# Side-chain changes in a nanobody against a VOC domain-containing protein

The target is a VOC domain-containing protein from Alphaproteobacteria.

Target sequence: MICGFDHVVIAVFDLDDGIRVWRDGLGLHLSHRASHPEAHLEIAFFRLKEGGFIELVAPTSDNSPIYKFLQEKGEGIRILCLHVDDLEEAIRDFTLKGLALDGVGTPWVFVRPEAASGVFLQLWPRNRPHRWRDGNIQQLESGV

Starting nanobody (both chains are numbered sequentially): EVQLVESGGGLVQAGGSLRLSCVASGITIWSFFVAWYRQPPGNERDWVATIFFYDTEYADSVKGRFTVSRDNAKNTLYLQMNSLEPEDTATYYCWDGEDQIWGQGTLVTVSS

Predicted structure:
């Protein structure tokens, strides 16, 4: 079922300032950063020593998918992502319990905020790699 | 107030192409979690494609033939459908996962 921490997505107003806070202030190591102009986002990843990571996302324009969140709520956690041992089993169990789920049948499944204390809670199979984390990190770091 | 309106559906020959549009109104910026679904006649809704922040994924049945994209300045989600097959006949819906809003749907009919 839920068995671990995968990551948080944190919305920040400005990526360089976010990196200053998390790298220079809080002492985390910047694993890499990337720009996604077509998505109006730039991102930074900080790996945690005992597993999991922090992902910062910043808008590159007023057309960013996180711009409204930042305007209404300020900087903060946008998504909490937790590991599940078996995604299909977790979906079945949560559905039988009547928890509201989105994205069933797709790669991105989460428990809705009304069923998770106001949190967009993403469920990630523990054996599923992240493209940037599991061998592609050099490409992302060098290409952005 | 908040609406998603699909357009671009219609009758098309097998092997043809079609581009669907989904325009959001009542909101200024698309959410981080948007998708296309389709409902074949007499069947349940099936997932087609998702944009999650900067990532995209497709159902296996449409990979390589369909492309999802968006233009956030126009509040518009697109689905480019190439090499259409009769099995692609369905009502196509766009969906905003953050606000849980469905469009009204646009019918695509692919003739053999």
């Amino acid at each position: 079922m839920i068995c671990g921490f995968d990551h948080v997505v944190i919305a920040v107003f400005d990526l360089d300032d976010g990196i200053r806070v998390w790298r220079d202030g809080l002492g985390l190591h910047l694993s890499h950063r990337a720009s996604h102009p077509e998505a109006h986002l730039e991102i930074a990843f900080f790996r945690l020593k005992e597993g999991g990571f922090i992902e910062l996302v910043a808008p590159t324009s007023d057309n960013s998918p996180i711009y409204k969140f930042l305007q209404e709520k300020g900087e903060g956690i946008r998504i909490l992502c937790l590991h599940v041992d078996d995604l299909e089993e977790a979906i079945r169990d949560f559905t039988l319990k009547g928890l509201a789920l989105d994205g069933v049948g797709t790669p991105w499944v989460f428990v809705r905020p009304e069923a998770a204390s106001g949190v967009f809670l993403q469920l990630w199979p523990r054996n599923r790699p992240h493209r940037w984390r599991d061998g592609n990190i050099q490409q992302l770091e060098s290409g952005v | 107030e908040v609406q998603l309106v699909e357009s671009g559906g219609g009758l098309v020959q097998a092997g043809g192409s079609l581009r669907l549009s989904c325009v959001a109104s009542g909101i200024t910026i698309w959410s981080f979690f948007v998708a296309w679904y389709r409902q074949p006649p007499g069947n349940e809704r099936d997932w087609v494609a998702t944009i999650f922040f900067y990532d995209t994924e497709y159902a296996d049945s449409v990979k390589g033939r369909f492309t999802v994209s968006r233009d956030n300045a126009k509040n518009t989600l697109y689905l480019q459908m190439n090499s259409l097959e009769p099995e692609d006949t369905a009502t196509y819906y766009c969906w905003d996962g953050e606000d849980q809003i469905w469009g009204q749907g646009t019918l695509v009919t692919v003739s053999s």

All structures and effects on binding described here are computed, not measured.

1. The first design combines Phe33Thr in CDR1 with Asp99Glu in CDR3. Phe33 rests against the target's Trp108 and Phe110, while Asp99 only grazes its Lys68. Predicted binding is greatly reduced, and the starting nanobody remains the parent. No reliable binding arrangement emerges. Losing an aromatic ring beside the target's rings is a plausible cause, but the two changes cannot be separated.

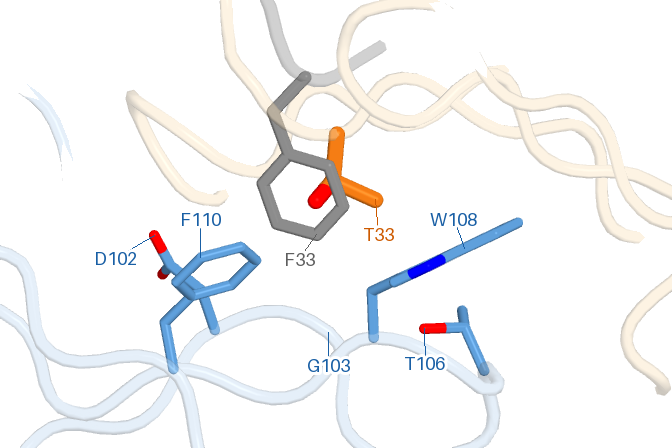
Phe33Thr near target Asp102, Trp108 and Phe110, with the old side chain in gray, the new one in orange and target residues in blue. Throughout, dashed lines are the polar contacts of just the one model drawn; the description keeps to bonds found in a majority of the models.

2. Glu57Trp alters a CDR2 residue lying against the target's Pro107 and Trp108, and Trp95Lys replaces a CDR3 ring that contacts its Asp102. The pair is predicted to be strongly deleterious and is dropped. The nanobody cannot be placed with confidence. Lysine could in principle pair with aspartate, but nothing here supports that, and either change may be responsible.

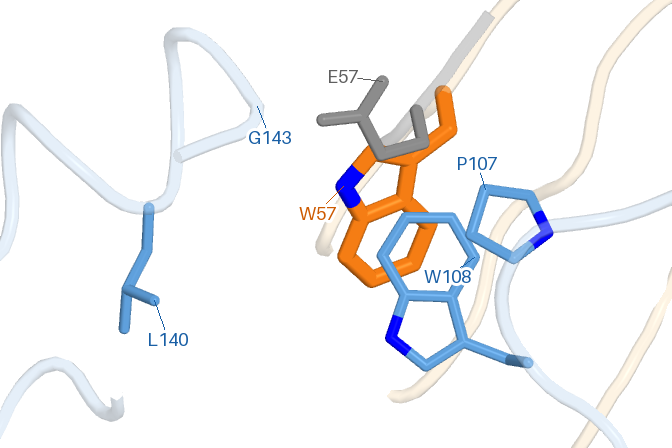
Glu57Trp with target Pro107, Trp108, Leu140 and Gly143.

3. Ser31Asp adds a charge in CDR1, where serine skims the target's Pro65, and Glu57Ser shortens the side chain beside its Pro107 and Trp108. This design is expected to be a much weaker binder, so the parent stays. Both new residues keep the old contacts, yet the nanobody shifts and its Phe33 leaves target Trp108. The contacts do not reveal which change drives the shift.

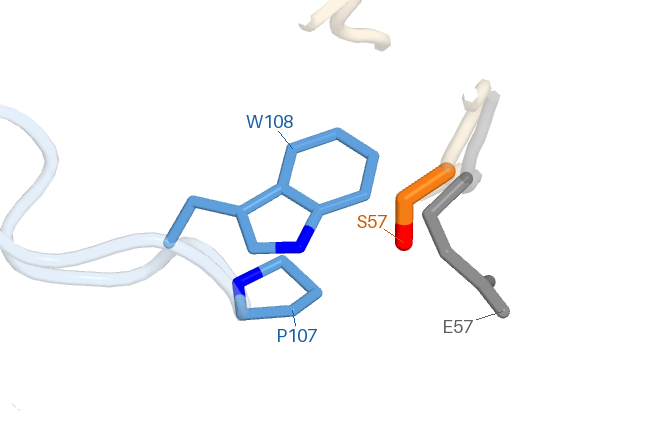
Glu57Ser beside target Pro107 and Trp108.

4. Gly97His adds a side chain in CDR3, where glycine makes only marginal contact with the target's Asp102. Predicted binding is essentially unchanged, and the parent is retained. His97 lies against target Phe120 and forms a backbone hydrogen bond with Arg112, while the nanobody's Phe33 gains contact with target Gly103. There seems to be room for a ring here, but extra contacts need not bring a net gain.

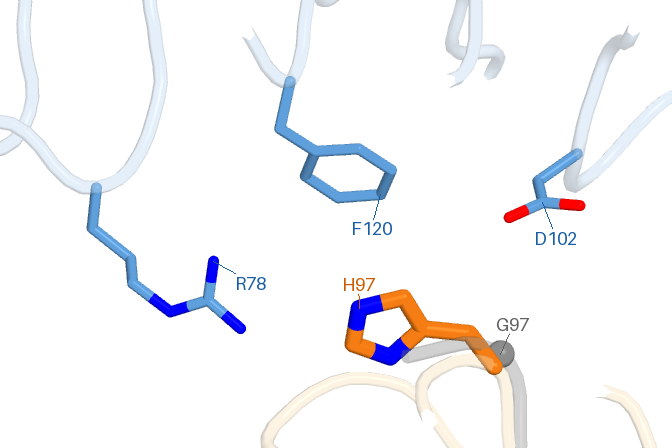
Gly97His with target Arg78, Asp102 and Phe120.

5. Ser31Trp and Glu57Tyr introduce aromatic rings at the position near target Pro65 and the one against target Pro107 and Trp108. Predicted binding is reduced, and neither change is kept. Trp31 still only brushes Pro65, and Tyr57 retains Trp108 alone. The nanobody's Trp30 now reaches target Tyr67 and Lys68, and its Phe33 reaches Asp102. However, Phe33 and Thr50 lose target Trp108, and Phe53 loses target Ile79. The new contacts probably fail to compensate for this hydrophobic packing.

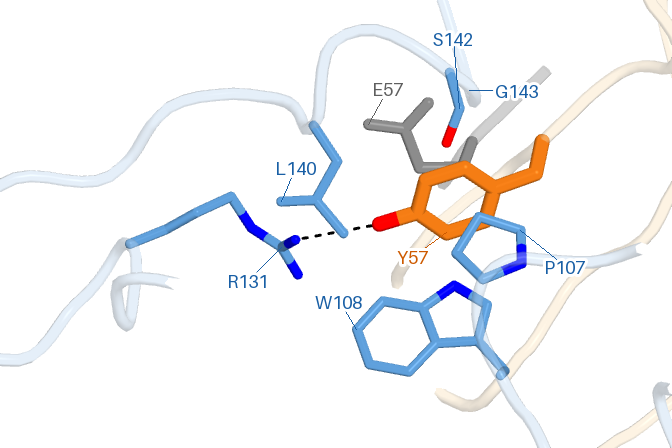
Glu57Tyr with nearby target residues, including Pro107, Trp108 and Arg131.

6. Tyr54Ser removes a CDR2 ring that sits against the target's His36 and Ile43 and hydrogen-bonds to its Glu55. The change is predicted to be highly deleterious and is discarded. The nanobody adopts a different pose, with Ser54 hydrogen-bonding to target Asp102 and Arg112. Serine keeps a hydroxyl, but presumably lacks the reach and bulk to hold the original site.

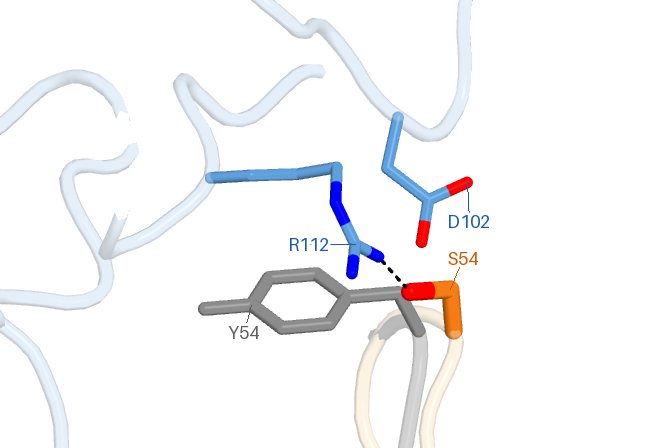
Tyr54Ser with target Asp102 and Arg112, the old binder superimposed on the new pose.

7. Tyr54Asn puts a short amide in place of the same contacts with target His36, Ile43 and Glu55. A far weaker binder is expected, and the parent stands. Again the pose differs, with Asn54 hydrogen-bonding to target Asp102. The ability to form hydrogen bonds is apparently not enough to replace tyrosine.

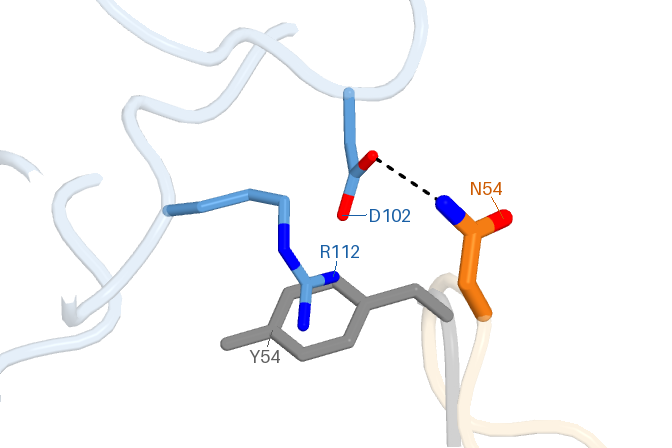
Tyr54Asn with target Asp102 and Arg112, the old binder overlaid on the new pose.

8. Ile29Asn changes a CDR1 residue in light contact with the target's Asp62, Asn63, Ser64 and Tyr67. It comes with Phe53Val in CDR2, where the ring nestles against target Leu41, Ile66 and Ile79. Predicted binding is sharply reduced, so both are set aside. The modelled complex is too uncertain to supply new contacts. Valine may be too small for that aliphatic patch, though Asn29 could also contribute.

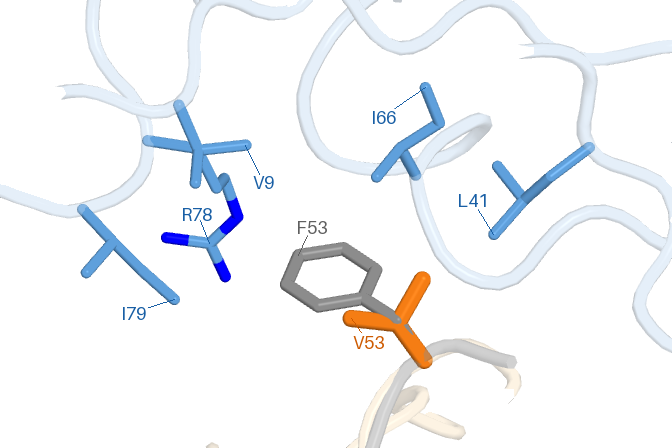
Phe53Val with target Leu41, Ile66, Ile79 and neighbors, the variant superimposed on the parent's pose.

9. Phe33Ser, on its own, removes the ring that meets target Trp108 and Phe110. It is predicted to be deleterious and is not carried forward. Ser33 finds no consistent partner. The nanobody's Gly97 gains a backbone hydrogen bond to target Arg112, but its Trp95 loses target Asp102. Together with design 1, this suggests that a small polar residue cannot supply the packing needed at position 33.

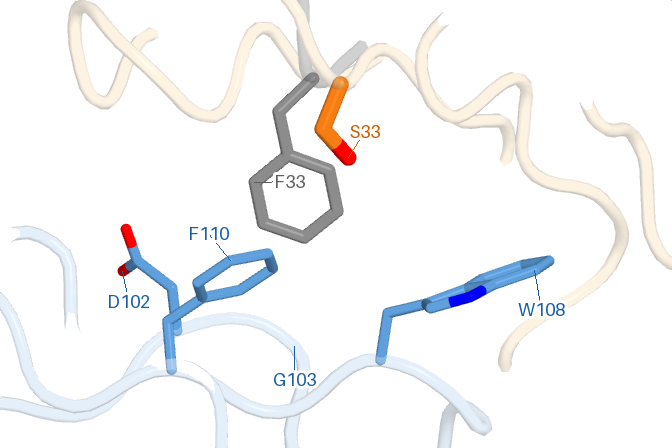
Phe33Ser with target Asp102, Gly103, Trp108 and Phe110.

10. Tyr54Gln offers a longer amide at the position facing target His36, Ile43 and Glu55. Predicted binding is greatly reduced, leaving the parent in place. No dependable pose is found. Serine, asparagine and glutamine all lack what tyrosine probably provides: a broad, rigid surface that also holds a hydroxyl within reach of the glutamate.

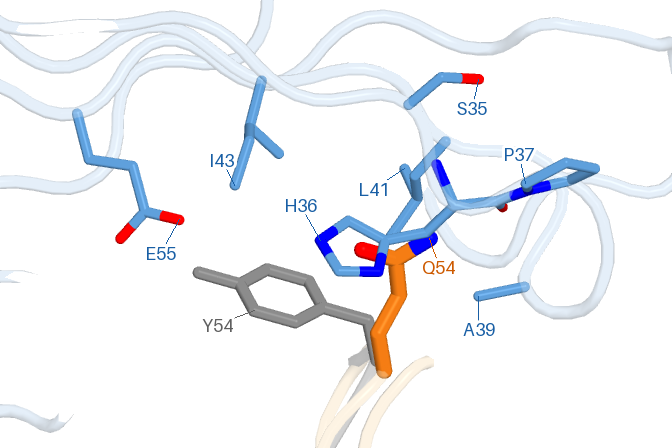
Tyr54Gln with target His36, Ile43, Glu55 and neighbors, the variant overlaid on the parent's pose.

11. Phe52Tyr and Thr56Lys both lie in CDR2. Phe52 contacts the target's Ile79 and Trp108, whereas Thr56 hardly meets Trp108. Predicted binding is improved, and this design becomes the parent. Tyr52 keeps Trp108, trades Ile79 for Phe110 and hydrogen-bonds to target Gln122, while Lys56 remains peripheral. The nanobody's Phe33 also gains target Gly103, and its Gly97 makes a backbone hydrogen bond to target Arg112. Adding a polar bond while preserving aromatic packing is an attractive explanation, but the credit belongs to the pair.

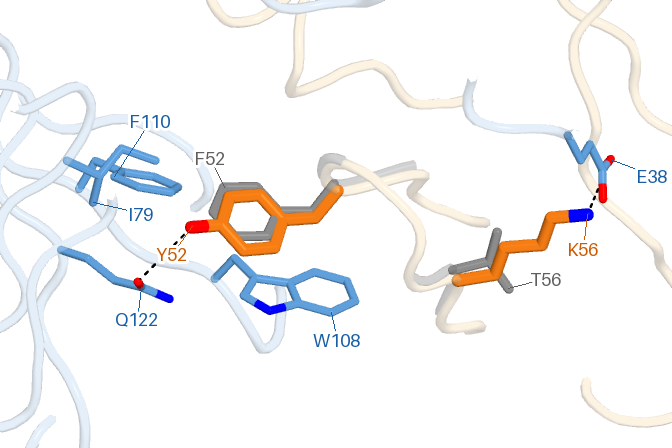
Phe52Tyr and Thr56Lys with target Glu38, Ile79, Trp108, Phe110 and Gln122.

12. Phe32Glu replaces a CDR1 ring that, in the new parent, contacts target Arg78, Ile79, Phe110 and Phe120. Glu57Tyr accompanies it, beside target Pro107 and Trp108. The result is expected to be a much weaker binder and is dropped. Glu32 forms a salt bridge with Arg78 and touches Pro65 but abandons the hydrophobic partners, while Tyr57 keeps the old contacts. Among other rearrangements, the nanobody's Tyr54 loses its bond to target Glu55. A salt bridge may be a poor exchange for a well-enclosed ring, although Tyr57 could share the blame.

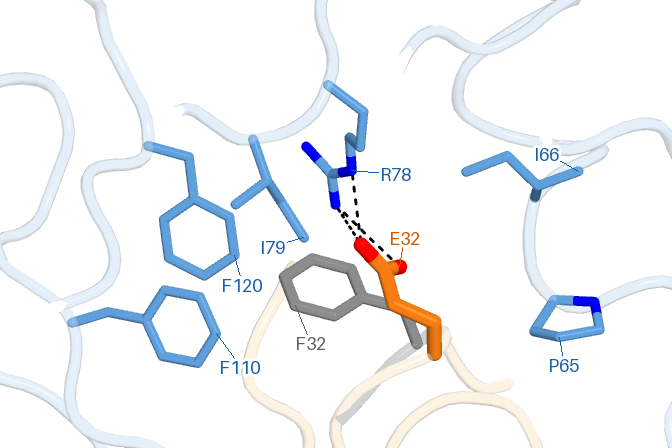
Phe32Glu with target Arg78, Ile79, Phe110, Phe120 and neighbors.

13. Tyr52Asn shrinks the residue that contacts target Trp108 and Phe110 and bonds to Gln122. This change is predicted to be strongly deleterious, and Tyr52 stays. Asn52 retains only Trp108. The nanobody's Phe53 and Tyr54 pick up new contacts, but its Phe33 loses target Trp108. Asparagine is likely too short to reach Gln122 or to fill the space among the rings.

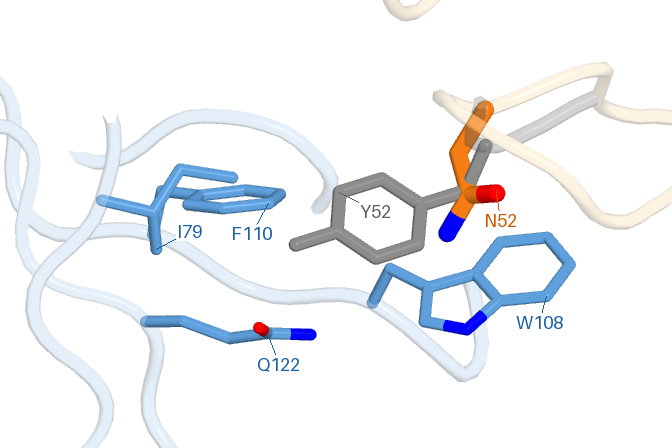
Tyr52Asn with target Ile79, Trp108, Phe110 and Gln122.

14. Phe32Trp enlarges the ring against target Arg78, Ile79, Phe110 and Phe120, while Tyr52Phe removes the hydroxyl that bonds to target Gln122. Predicted binding is greatly reduced, and the parent is kept. Trp32 has the same partners as before, and Phe52 contacts Ile79, Trp108 and Phe110 without the hydrogen bond. The nanobody's Glu98 loses target Phe120. The missing bond and crowding by tryptophan may both matter, but these modest contact differences do not fully explain so large an effect.

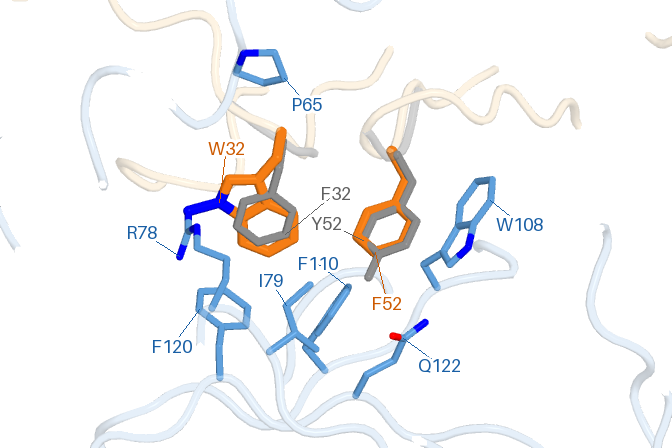
Phe32Trp and Tyr52Phe with target Arg78, Ile79, Trp108, Phe110, Gln122 and neighbors.

15. Phe32Met puts a flexible chain at the same site by target Arg78, Ile79, Phe110 and Phe120. Gly97Pro stiffens CDR3 where its backbone bonds to target Arg112. A far weaker binder is expected, so neither is adopted. Met32 loses Phe110, while Pro97 keeps the bond and touches Asp102. The nanobody's Trp95 and Glu98 lose target Asp102 and Phe120, respectively. Poorer filling at position 32 or a constrained loop could each account for the result.

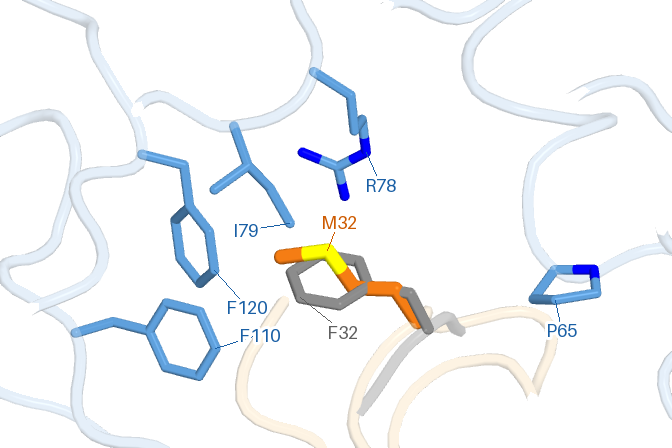
Phe32Met with target Pro65, Arg78, Ile79, Phe110 and Phe120.

16. Gln100Arg changes a CDR3 residue that hydrogen-bonds to the target's Asp102 and lies against its Arg112. The change is predicted to be beneficial and passes into the new parent. Arg100 forms a salt bridge with Asp102 and a hydrogen bond to the backbone of target Leu101. It stays close to Arg112, but the favorable pairings apparently outweigh repulsion between the positive charges.

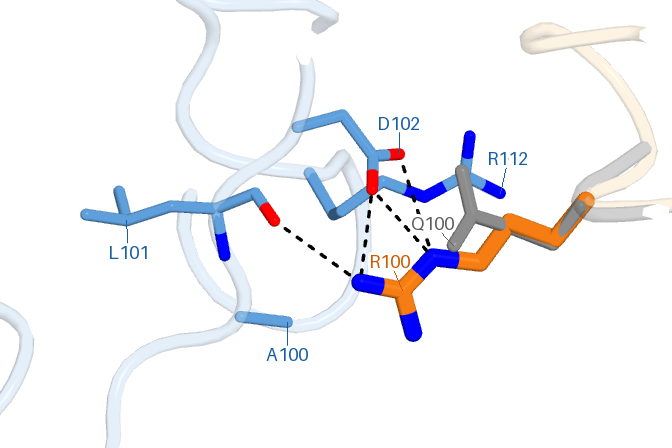
Gln100Arg with target Ala100, Leu101, Asp102 and Arg112.

17. Phe53Val, now alone, trims the side chain against target Leu41, Ile66 and Ile79. Predicted binding is sharply reduced, and Phe53 is retained. Val53 makes only faint contact with target Ala39 and Leu41. The nanobody's Phe32 exchanges target Phe120 for Pro65 and Ile66, its Tyr54 loses the bond to Glu55, and its Glu98 loses a backbone bond to Arg112. Consistent with design 8, this site seems to need bulk as well as hydrophobicity.

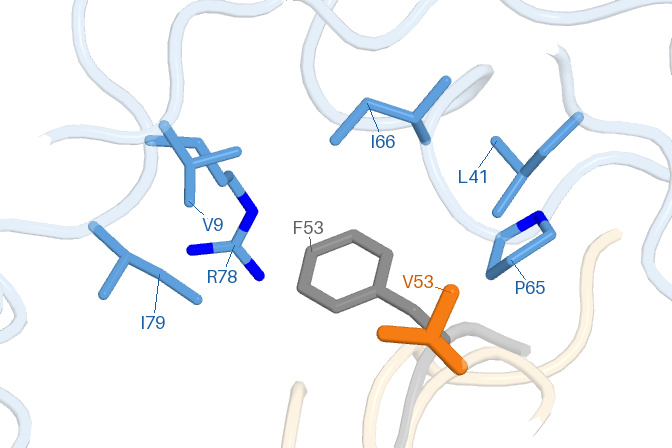
Phe53Val with target Leu41, Ile66, Ile79 and neighbors.

The best design overall is design 16, which carries Phe52Tyr, Thr56Lys and Gln100Arg. Its interface is modelled with confidence, and it is expected to be a much stronger binder than the starting nanobody.

Final sequence: EVQLVESGGGLVQAGGSLRLSCVASGITIWSFFVAWYRQPPGNERDWVATIYFYDKEYADSVKGRFTVSRDNAKNTLYLQMNSLEPEDTATYYCWDGEDRIWGQGTLVTVSS

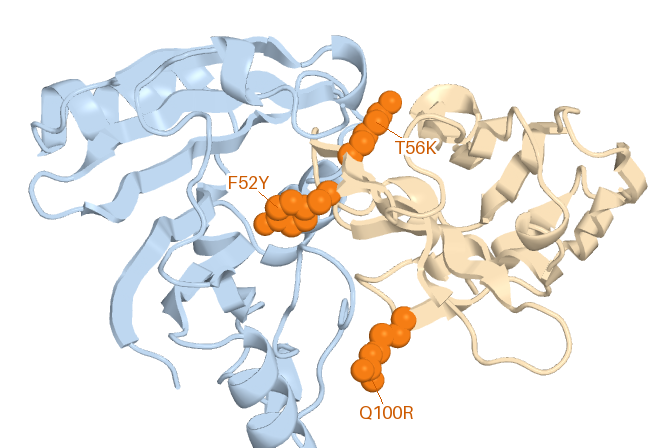
The final complex, with the target in pale blue, the binder in pale orange and the changed side chains as orange spheres.

Against this target, the predictions favor an aromatic core built from CDR1 and CDR2. The nanobody's Phe33 and Tyr52 meet the target's loop residues Trp108 and Phe110, and its Phe53 covers target Leu41, Ile66 and Ile79. Tyrosine appears well suited to positions 52 and 54, where it combines packing with hydrogen bonds to target Gln122 and Glu55, respectively. Phenylalanine is favored at position 32, against target Arg78, Ile79 and Phe120, although its replacements were tested only alongside other changes.

From CDR3, the predictions favor a long, positive side chain at position 100 to pair with target Asp102. The nanobody's Trp95 also contacts Asp102, and its Glu98 pairs with target Arg78. The separate contributions of the nanobody's Lys56 and Glu57 remain unresolved.

The main things to avoid are small or polar non-aromatic replacements at positions 33, 52, 53 and 54. In these predictions, new contacts pay off only when the aromatic core is preserved, and even then not always.